# Fitting a minibinder to an FeS cluster biogenesis protein

This site on an FeS cluster biogenesis domain-containing protein places oily side chains beside acidic loops and exposed backbone. A binder must somehow repay each kind of surface for the water it displaces.

Target sequence: MEQKQAIVSITDKAAEKVRALMEQEGEEDLALRIGVRPGGCSGFQYSIYFDDEIGEDDEVFETKGVKILVDAMSVPYLMGSEFDWQESLMGAGFVVNNPNVQGSCGCGGSFTC

Starting minibinder, 88 residues: NHNYNYFYFYQYEFLKNQFKKYLKEAKKKGGKKALKKIKRIIRSFELFAGGKERKIVKKFAKKAAKQEDPKEIEKIFEEMLRALKKLQ

Predicted starting complex, target first:
Amino acid sequence: MEQKQAIVSITDKAAEKVRALMEQEGEEDLALRIGVRPGGCSGFQYSIYFDDEIGEDDEVFETKGVKILVDAMSVPYLMGSEFDWQESLMGAGFVVNNPNVQGSCGCGGSFTC
Amino acid sequence: NHNYNYFYFYQYEFLKNQFKKYLKEAKKKGGKKALKKIKRIIRSFELFAGGKERKIVKKFAKKAAKQEDPKEIEKIFEEMLRALKKLQ
């Protein structure tokens, strides 16, 4: 193990979508905040939103042109997860592959550990 | 029930709660940071909007970006939520 390890990864497709959404007039230093919160059908939910404030305990890294923020409390739950973007006839959204999960709700937005 | 996806439902509910939280801060003196946050929260709906929803969210996010008054941004946000509900 030689290189610092990203807490989460995003696919090329997800990065492309996020970068396109970040492109706007007068907005710079935007980041994607990823975390977990209690709730959902399986006990925990993912939260994903744009943020530009970095807390003292935040993990900050950049991958595929996207700055990502993960709060310290979320790190153990998210370590090693991959976030993808899928579009189909049924809709569009993030799909999460989280190696720490023992089970998930069929919705893809919540999990148990 | 007019949910399009549980993932979207949970993210939209989270964002609505965050908007309410920072709207209160934006209405206070020196709420410049919170004003920026409520605009960002409206923008964050774009992360989960597809198809016709995307058009709606982009329209209202652009309107909100031009505003400096948190009361006007609140009005825009509520209009956006109503428009999204009518799509269902």

Every structure and binding effect described here is predicted by computation, not measured. Each design makes its swaps in the binder and is compared with the best design so far, initially the starting sequence.

## The helical face and the strand region

What happens with Arg43 to Ala together with Phe48 to Leu? Arg43 hydrogen-bonds to the target's Leu21 backbone, touches its Gln24 and pairs with its Glu27, while Phe48 rests against target Ile48 and Phe94.

Result: The pair is predicted to weaken binding and is dropped. Ala43 touches target Glu25, and Leu48 finds no lasting partner. Both smaller side chains plausibly cover less of the target, but their effects cannot be separated.

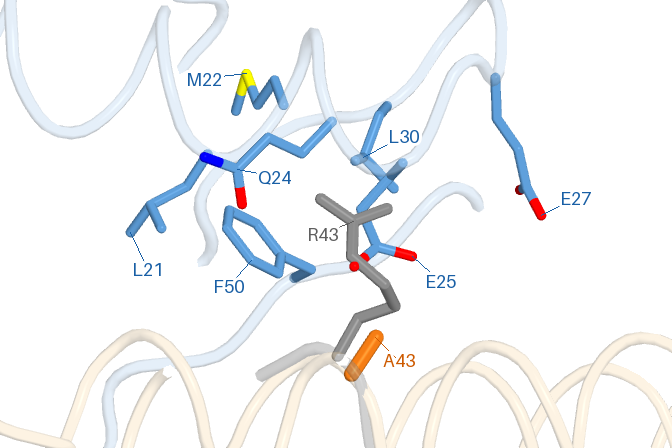
Arg43 to Ala, with the old side chain gray, the new one orange and target residues, including Leu21, Glu25 and Glu27, blue. Only one of the repeated predictions is pictured each time, with dashes for its possible hydrogen bonds; only those that persist from model to model count as bonds in the text.

In the third helix, binder Arg54 lies near another positive charge, target Lys17. How does Arg54 to Asn fare?

Result: Predicted binding is about the same, so Arg54 stays. Asn54 has no stable contact, and the repulsion it removes may have cost little.

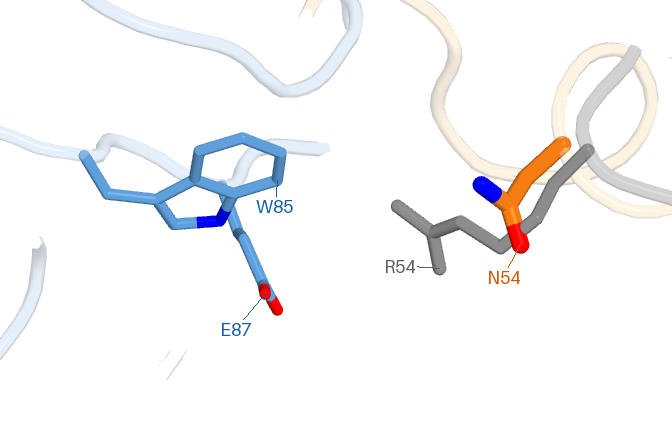
Arg54 to Asn, with target Trp85 and Glu87.

What follows from combining Tyr10 to His with Arg43 to Leu? Tyr10 sits in a loop against target Gly40 and Gln45, and Arg43 reaches from the second helix to target Leu21, Gln24 and Glu27.

Result: This design is predicted to strengthen binding, and both swaps carry forward. His10 hydrogen-bonds to target Gln45, Leu43 lies against target Glu25 and Phe50, and binder Arg40 gains a salt bridge to that glutamate. Better polar pairing or added nonpolar contact could be responsible, and neither swap can take sole credit.

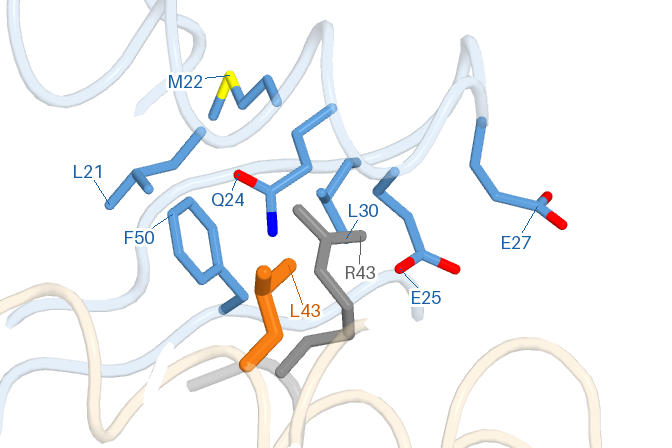
Arg43 to Leu, with target Leu21, Glu25, Glu27 and Phe50.

On the binder's strand, Tyr8 hydrogen-bonds to the backbone of target Ala92. What does Tyr8 to Phe do?

Result: The swap leaves predicted binding essentially unchanged and is not kept. Phe8 lacks the hydroxyl and holds no consistent contact, which suggests that the bond contributes little.

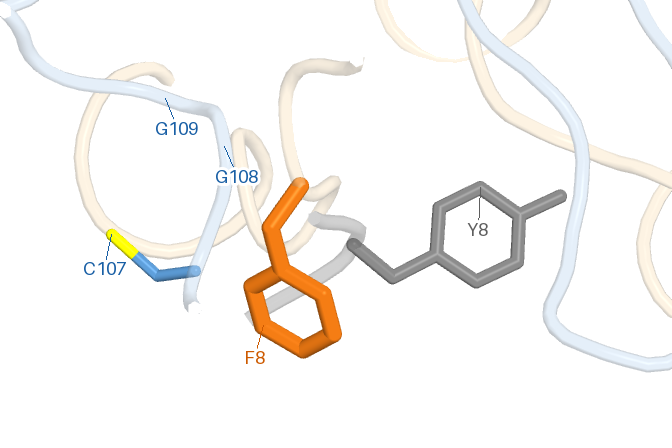
Tyr8 to Phe near target Cys107, Gly108 and Gly109, with the old binder overlaid on the new pose.

## Along the second helix

Binder Leu47 nestles among target Leu21, Leu32, Ile48, Tyr49, Phe50 and Phe94. What is the effect of Leu47 to Tyr?

Result: It is predicted to weaken binding greatly, and Leu47 stays. The binder can no longer be placed reliably, so its new contacts are unknown. Tyrosine's rigid ring and hydroxyl are probably too bulky and polar for this oily pocket.

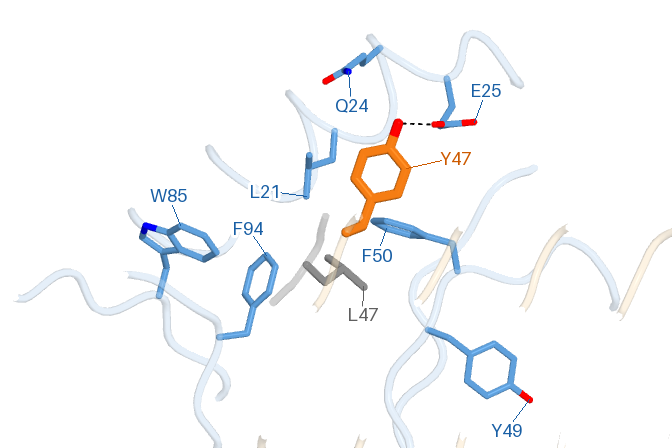
Leu47 to Tyr, with target Leu21, Tyr49, Phe50 and Phe94.

How does Arg40 to Leu compare, given that the arginine forms salt bridges with target Glu25, Glu27 and Asp52 and touches target Leu30?

Result: Binding is predicted to strengthen, and Leu40 joins the best design so far. It contacts target Leu30, Asp51 and Asp52, while binder Lys36 picks up a salt bridge to target Glu27. Leucine may supply a better nonpolar fit while the lysine takes over some of the charge pairing.

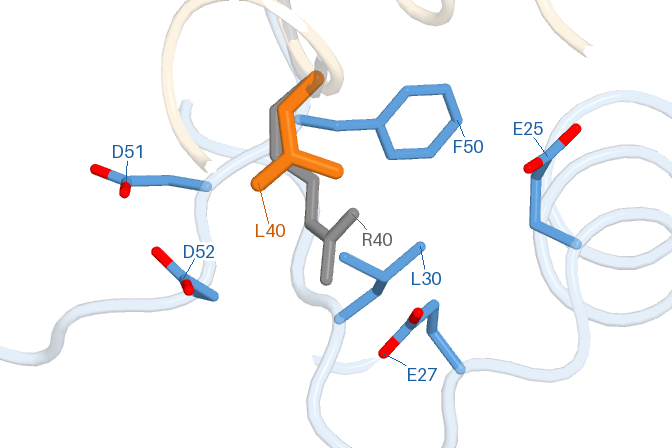
Arg40 to Leu, with target Glu27, Leu30, Asp51 and Asp52.

With that leucine against target Leu30, Asp51 and Asp52, what comes of Leu40 to Pro?

Result: Proline is predicted to weaken binding, so Leu40 remains. Pro40 touches target Leu30 and Phe50, but binder Lys36 loses its salt bridges. Proline lacks the backbone hydrogen that helical bonding needs and may distort this stretch.

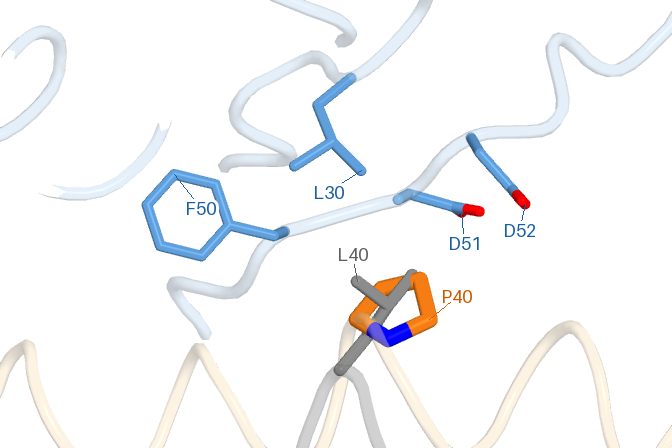
Leu40 to Pro, with target Leu30, Phe50, Asp51 and Asp52.

Binder Lys36 pairs its charge with target Glu27 and Asp52. What does Lys36 to His change?

Result: Weaker binding is predicted, and the lysine stays. His36 reaches the same acids through hydrogen bonds instead of salt bridges. Histidine is mostly uncharged at neutral pH, so lost attraction is the likely cost.

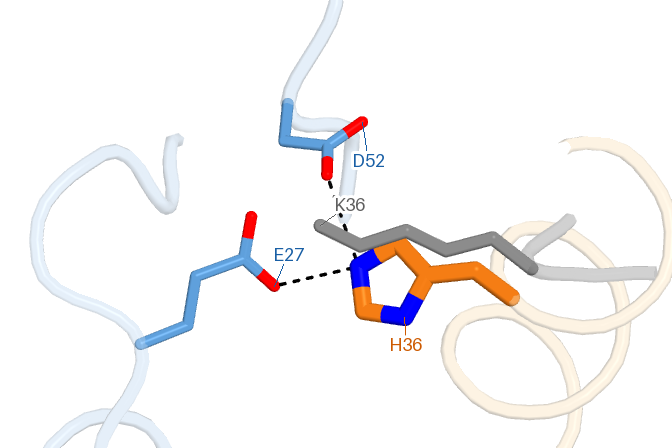
Lys36 to His, with target Glu27 and Asp52.

What about Leu43 to Gln, where the leucine lies against target Glu25 and Phe50?

Result: This swap is predicted to weaken binding and is set aside. Gln43 keeps the same neighbours, but its polar amide probably suits the phenylalanine ring less well. A salt bridge between binder Arg54 and target Glu87 also disappears.

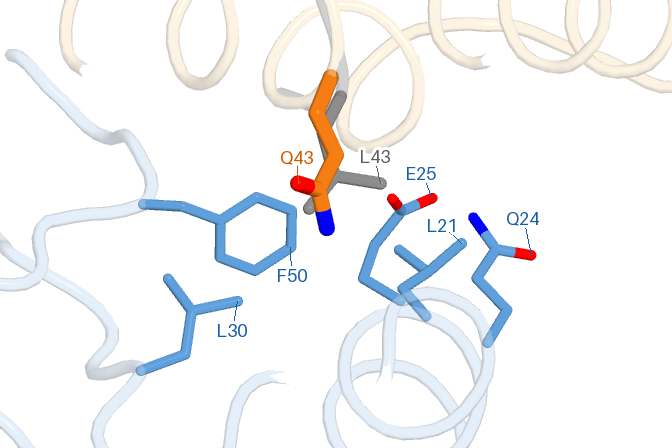
Leu43 to Gln, with target Leu21, Glu25 and Phe50.

## Across the helices

Phe14, in the binder's first helix, contacts target Arg37, Ser47 and Tyr49, while binder Leu43 meets target Glu25 and Phe50. How do Phe14 to Tyr and Leu43 to Val fare together?

Result: They are predicted to weaken binding sharply, and neither is kept. Both new residues retain the old partners, although binder Arg54 loses its bridge to target Glu87. The contacts do not explain so large a drop. A poorly accommodated hydroxyl could contribute, as could valine's shorter reach and lower preference for helices.

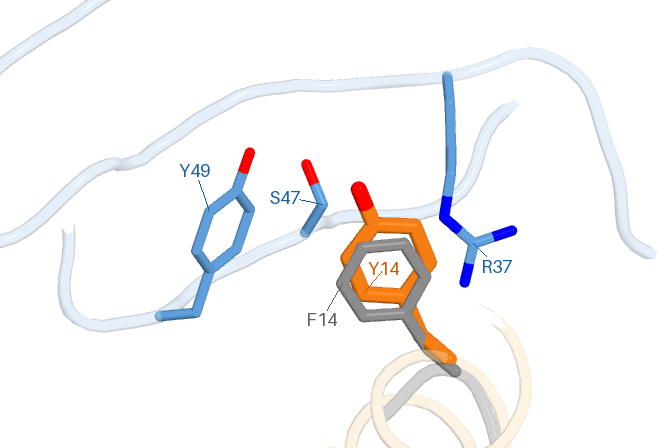
Phe14 to Tyr, with target Arg37, Ser47 and Tyr49.

In the third helix, binder Lys62 only grazes target Gln24. What happens with Lys62 to Arg?

Result: The swap is predicted to strengthen binding and carries forward. Arg62 still just brushes that glutamine. Elsewhere, binder Tyr6 gains contact with target Val96 and Asn97, and binder Phe7 forms a backbone hydrogen bond with the same valine. These may help, but nothing at the swapped position explains the gain.

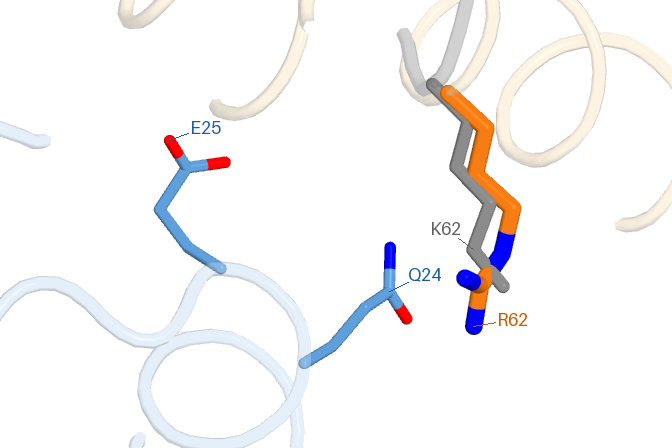
Lys62 to Arg, with target Gln24 and Glu25.

Binder Ile41, in the second helix, has no regular partner on the target. What does Ile41 to Met bring?

Result: Binding is predicted to weaken, so Ile41 stays. Met41 reaches target Tyr49, but the binder shifts and its strand loses hydrogen bonds to target Ala92 and Val96. The new contact may come at the expense of the overall fit.

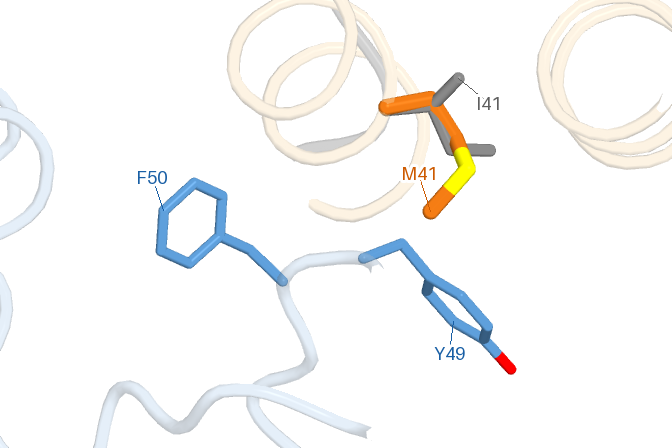
Ile41 to Met, with target Tyr49 and Phe50.

## The binder's amino-terminal region and the target's acidic edge

In the best design so far, His10 makes only glancing contact with target Ala92. How does His10 to Glu compare?

Result: Glutamate is predicted to weaken binding and is not adopted. It hydrogen-bonds to target Gln45, while binder Tyr6 loses touch with target Val95, Val96 and Asn97. The new bond may not repay the cost of drawing a charge partly out of water.

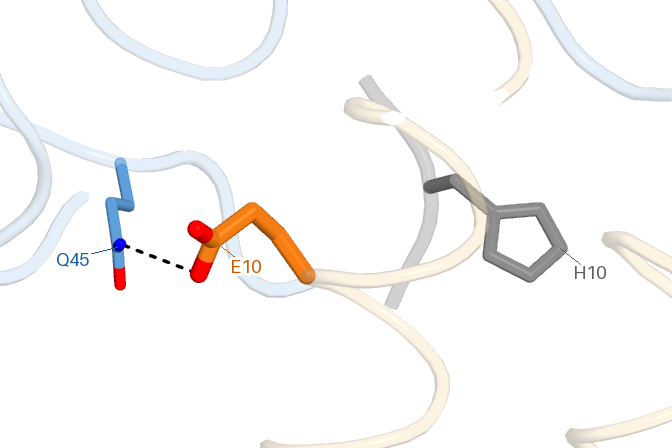
His10 to Glu beside target Gln45, with the old binder overlaid on the new pose.

What is the effect of Lys16 to Ala, at a first-helix position with no persistent target contact?

Result: The prediction is weaker binding, and Lys16 remains. Ala16 also lacks a partner, while the backbone bond to target Val96 passes from binder Phe7 to binder Asn5. An indirect effect is possible, but local contacts give no explanation.

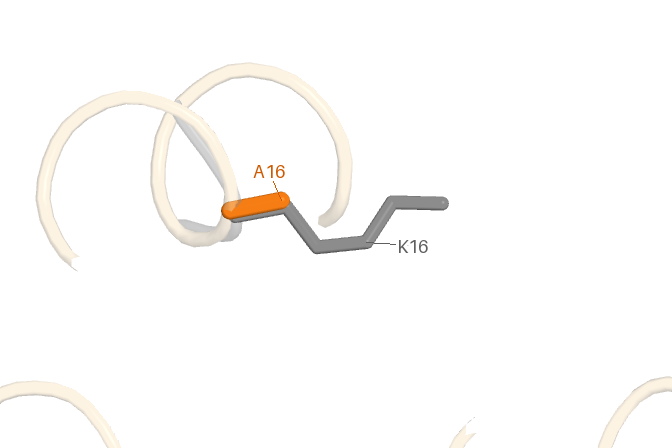
Lys16 to Ala, with no target residue near enough to be drawn.

Binder Phe7 bonds to the backbone of target Val96 and touches target Gly108 and Gly109, while binder Lys33 forms a salt bridge with target Glu53. What follows from Phe7 to Met plus Lys33 to Arg?

Result: Binding is predicted to stay about level, and neither swap is retained. Met7 turns to target Tyr46, Ile48 and Phe94, and Arg33 preserves the salt bridge. Each swap may be tolerated, or their effects may cancel.

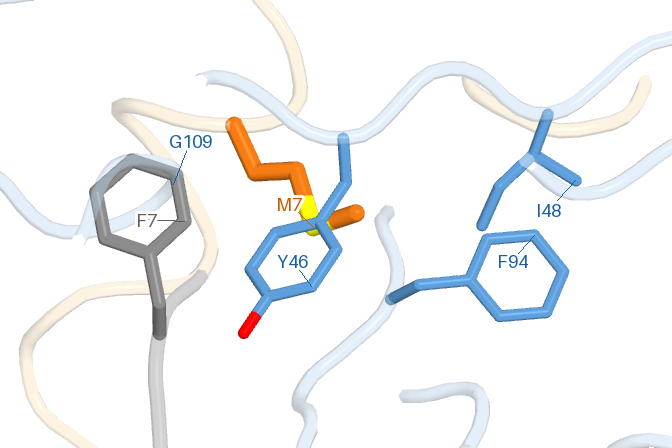
Phe7 to Met with target Tyr46, Ile48, Phe94 and Gly109, the old binder overlaid on the new pose.

The ring of binder Phe14 rests on target Arg37, Ser47 and Tyr49. What does Phe14 to Glu do?

Result: It is predicted to weaken binding substantially, so Phe14 stays. Glu14 forms a salt bridge with target Arg37 but gives up the serine and tyrosine. A charge pair apparently cannot replace the ring's broad contact.

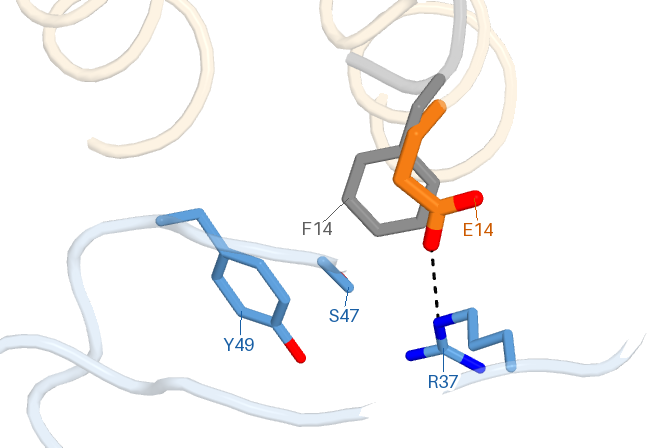
Phe14 to Glu, with target Arg37, Ser47 and Tyr49.

How does Lys33 to Tyr fare, where the lysine pairs with target Glu53?

Result: Tyrosine is predicted to weaken binding and is dropped. It touches and hydrogen-bonds to the glutamate, but the salt bridge is gone, as are some contacts around the binder's strand. Positive charge seems useful here, consistent with the level outcome of the design containing Arg33.

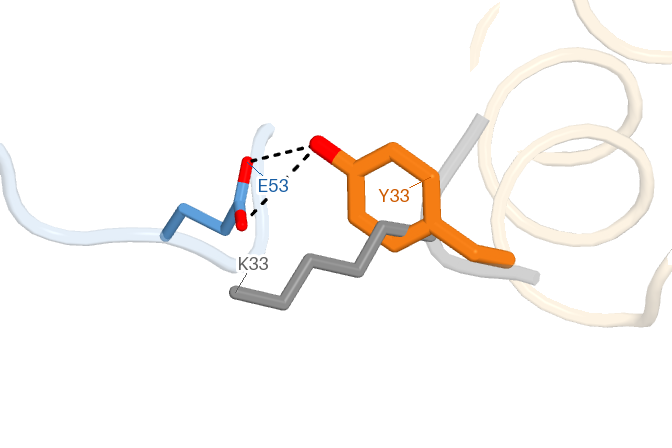
Lys33 to Tyr, with target Glu53.

## The whole interface

The best design overall carries Tyr10 to His, Arg40 to Leu, Arg43 to Leu and Lys62 to Arg. Together they are predicted to strengthen binding greatly over the start, and the interface is modelled with confidence.

Final sequence: NHNYNYFYFHQYEFLKNQFKKYLKEAKKKGGKKALKKIKLIILSFELFAGGKERKIVKKFARKAAKQEDPKEIEKIFEEMLRALKKLQ

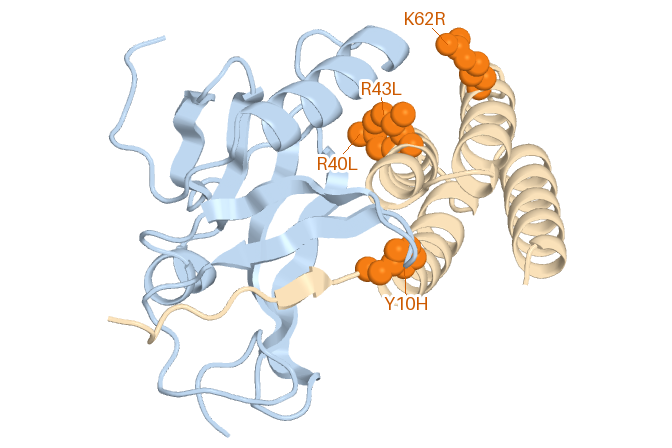
The final complex, with the target pale blue, the binder pale orange and side chains that differ from the start as orange spheres.

The predictions favor a helix presenting leucines at binder positions 40, 43 and 47 to the patch around target Leu21, Leu30, Phe50 and Phe94. Beside it, they favor positive side chains at binder positions 33 and 36, facing target Glu27, Asp52 and Glu53, and phenylalanine at binder position 14, against target Arg37 and Tyr49. Binder Phe7 and Phe9 pair their backbones with target Val96 and Phe94 in the model. Binder His10 and Arg62 belong to the favored combination, though their roles are uncertain.

The predictions argue against tyrosine at binder position 47, proline at 40, glutamine at 43, glutamate at 10 or 14, and neutral replacements for the lysines at 33 and 36. They also favor leaving binder Lys16 and Ile41 in place, even though neither has a lasting contact with the target.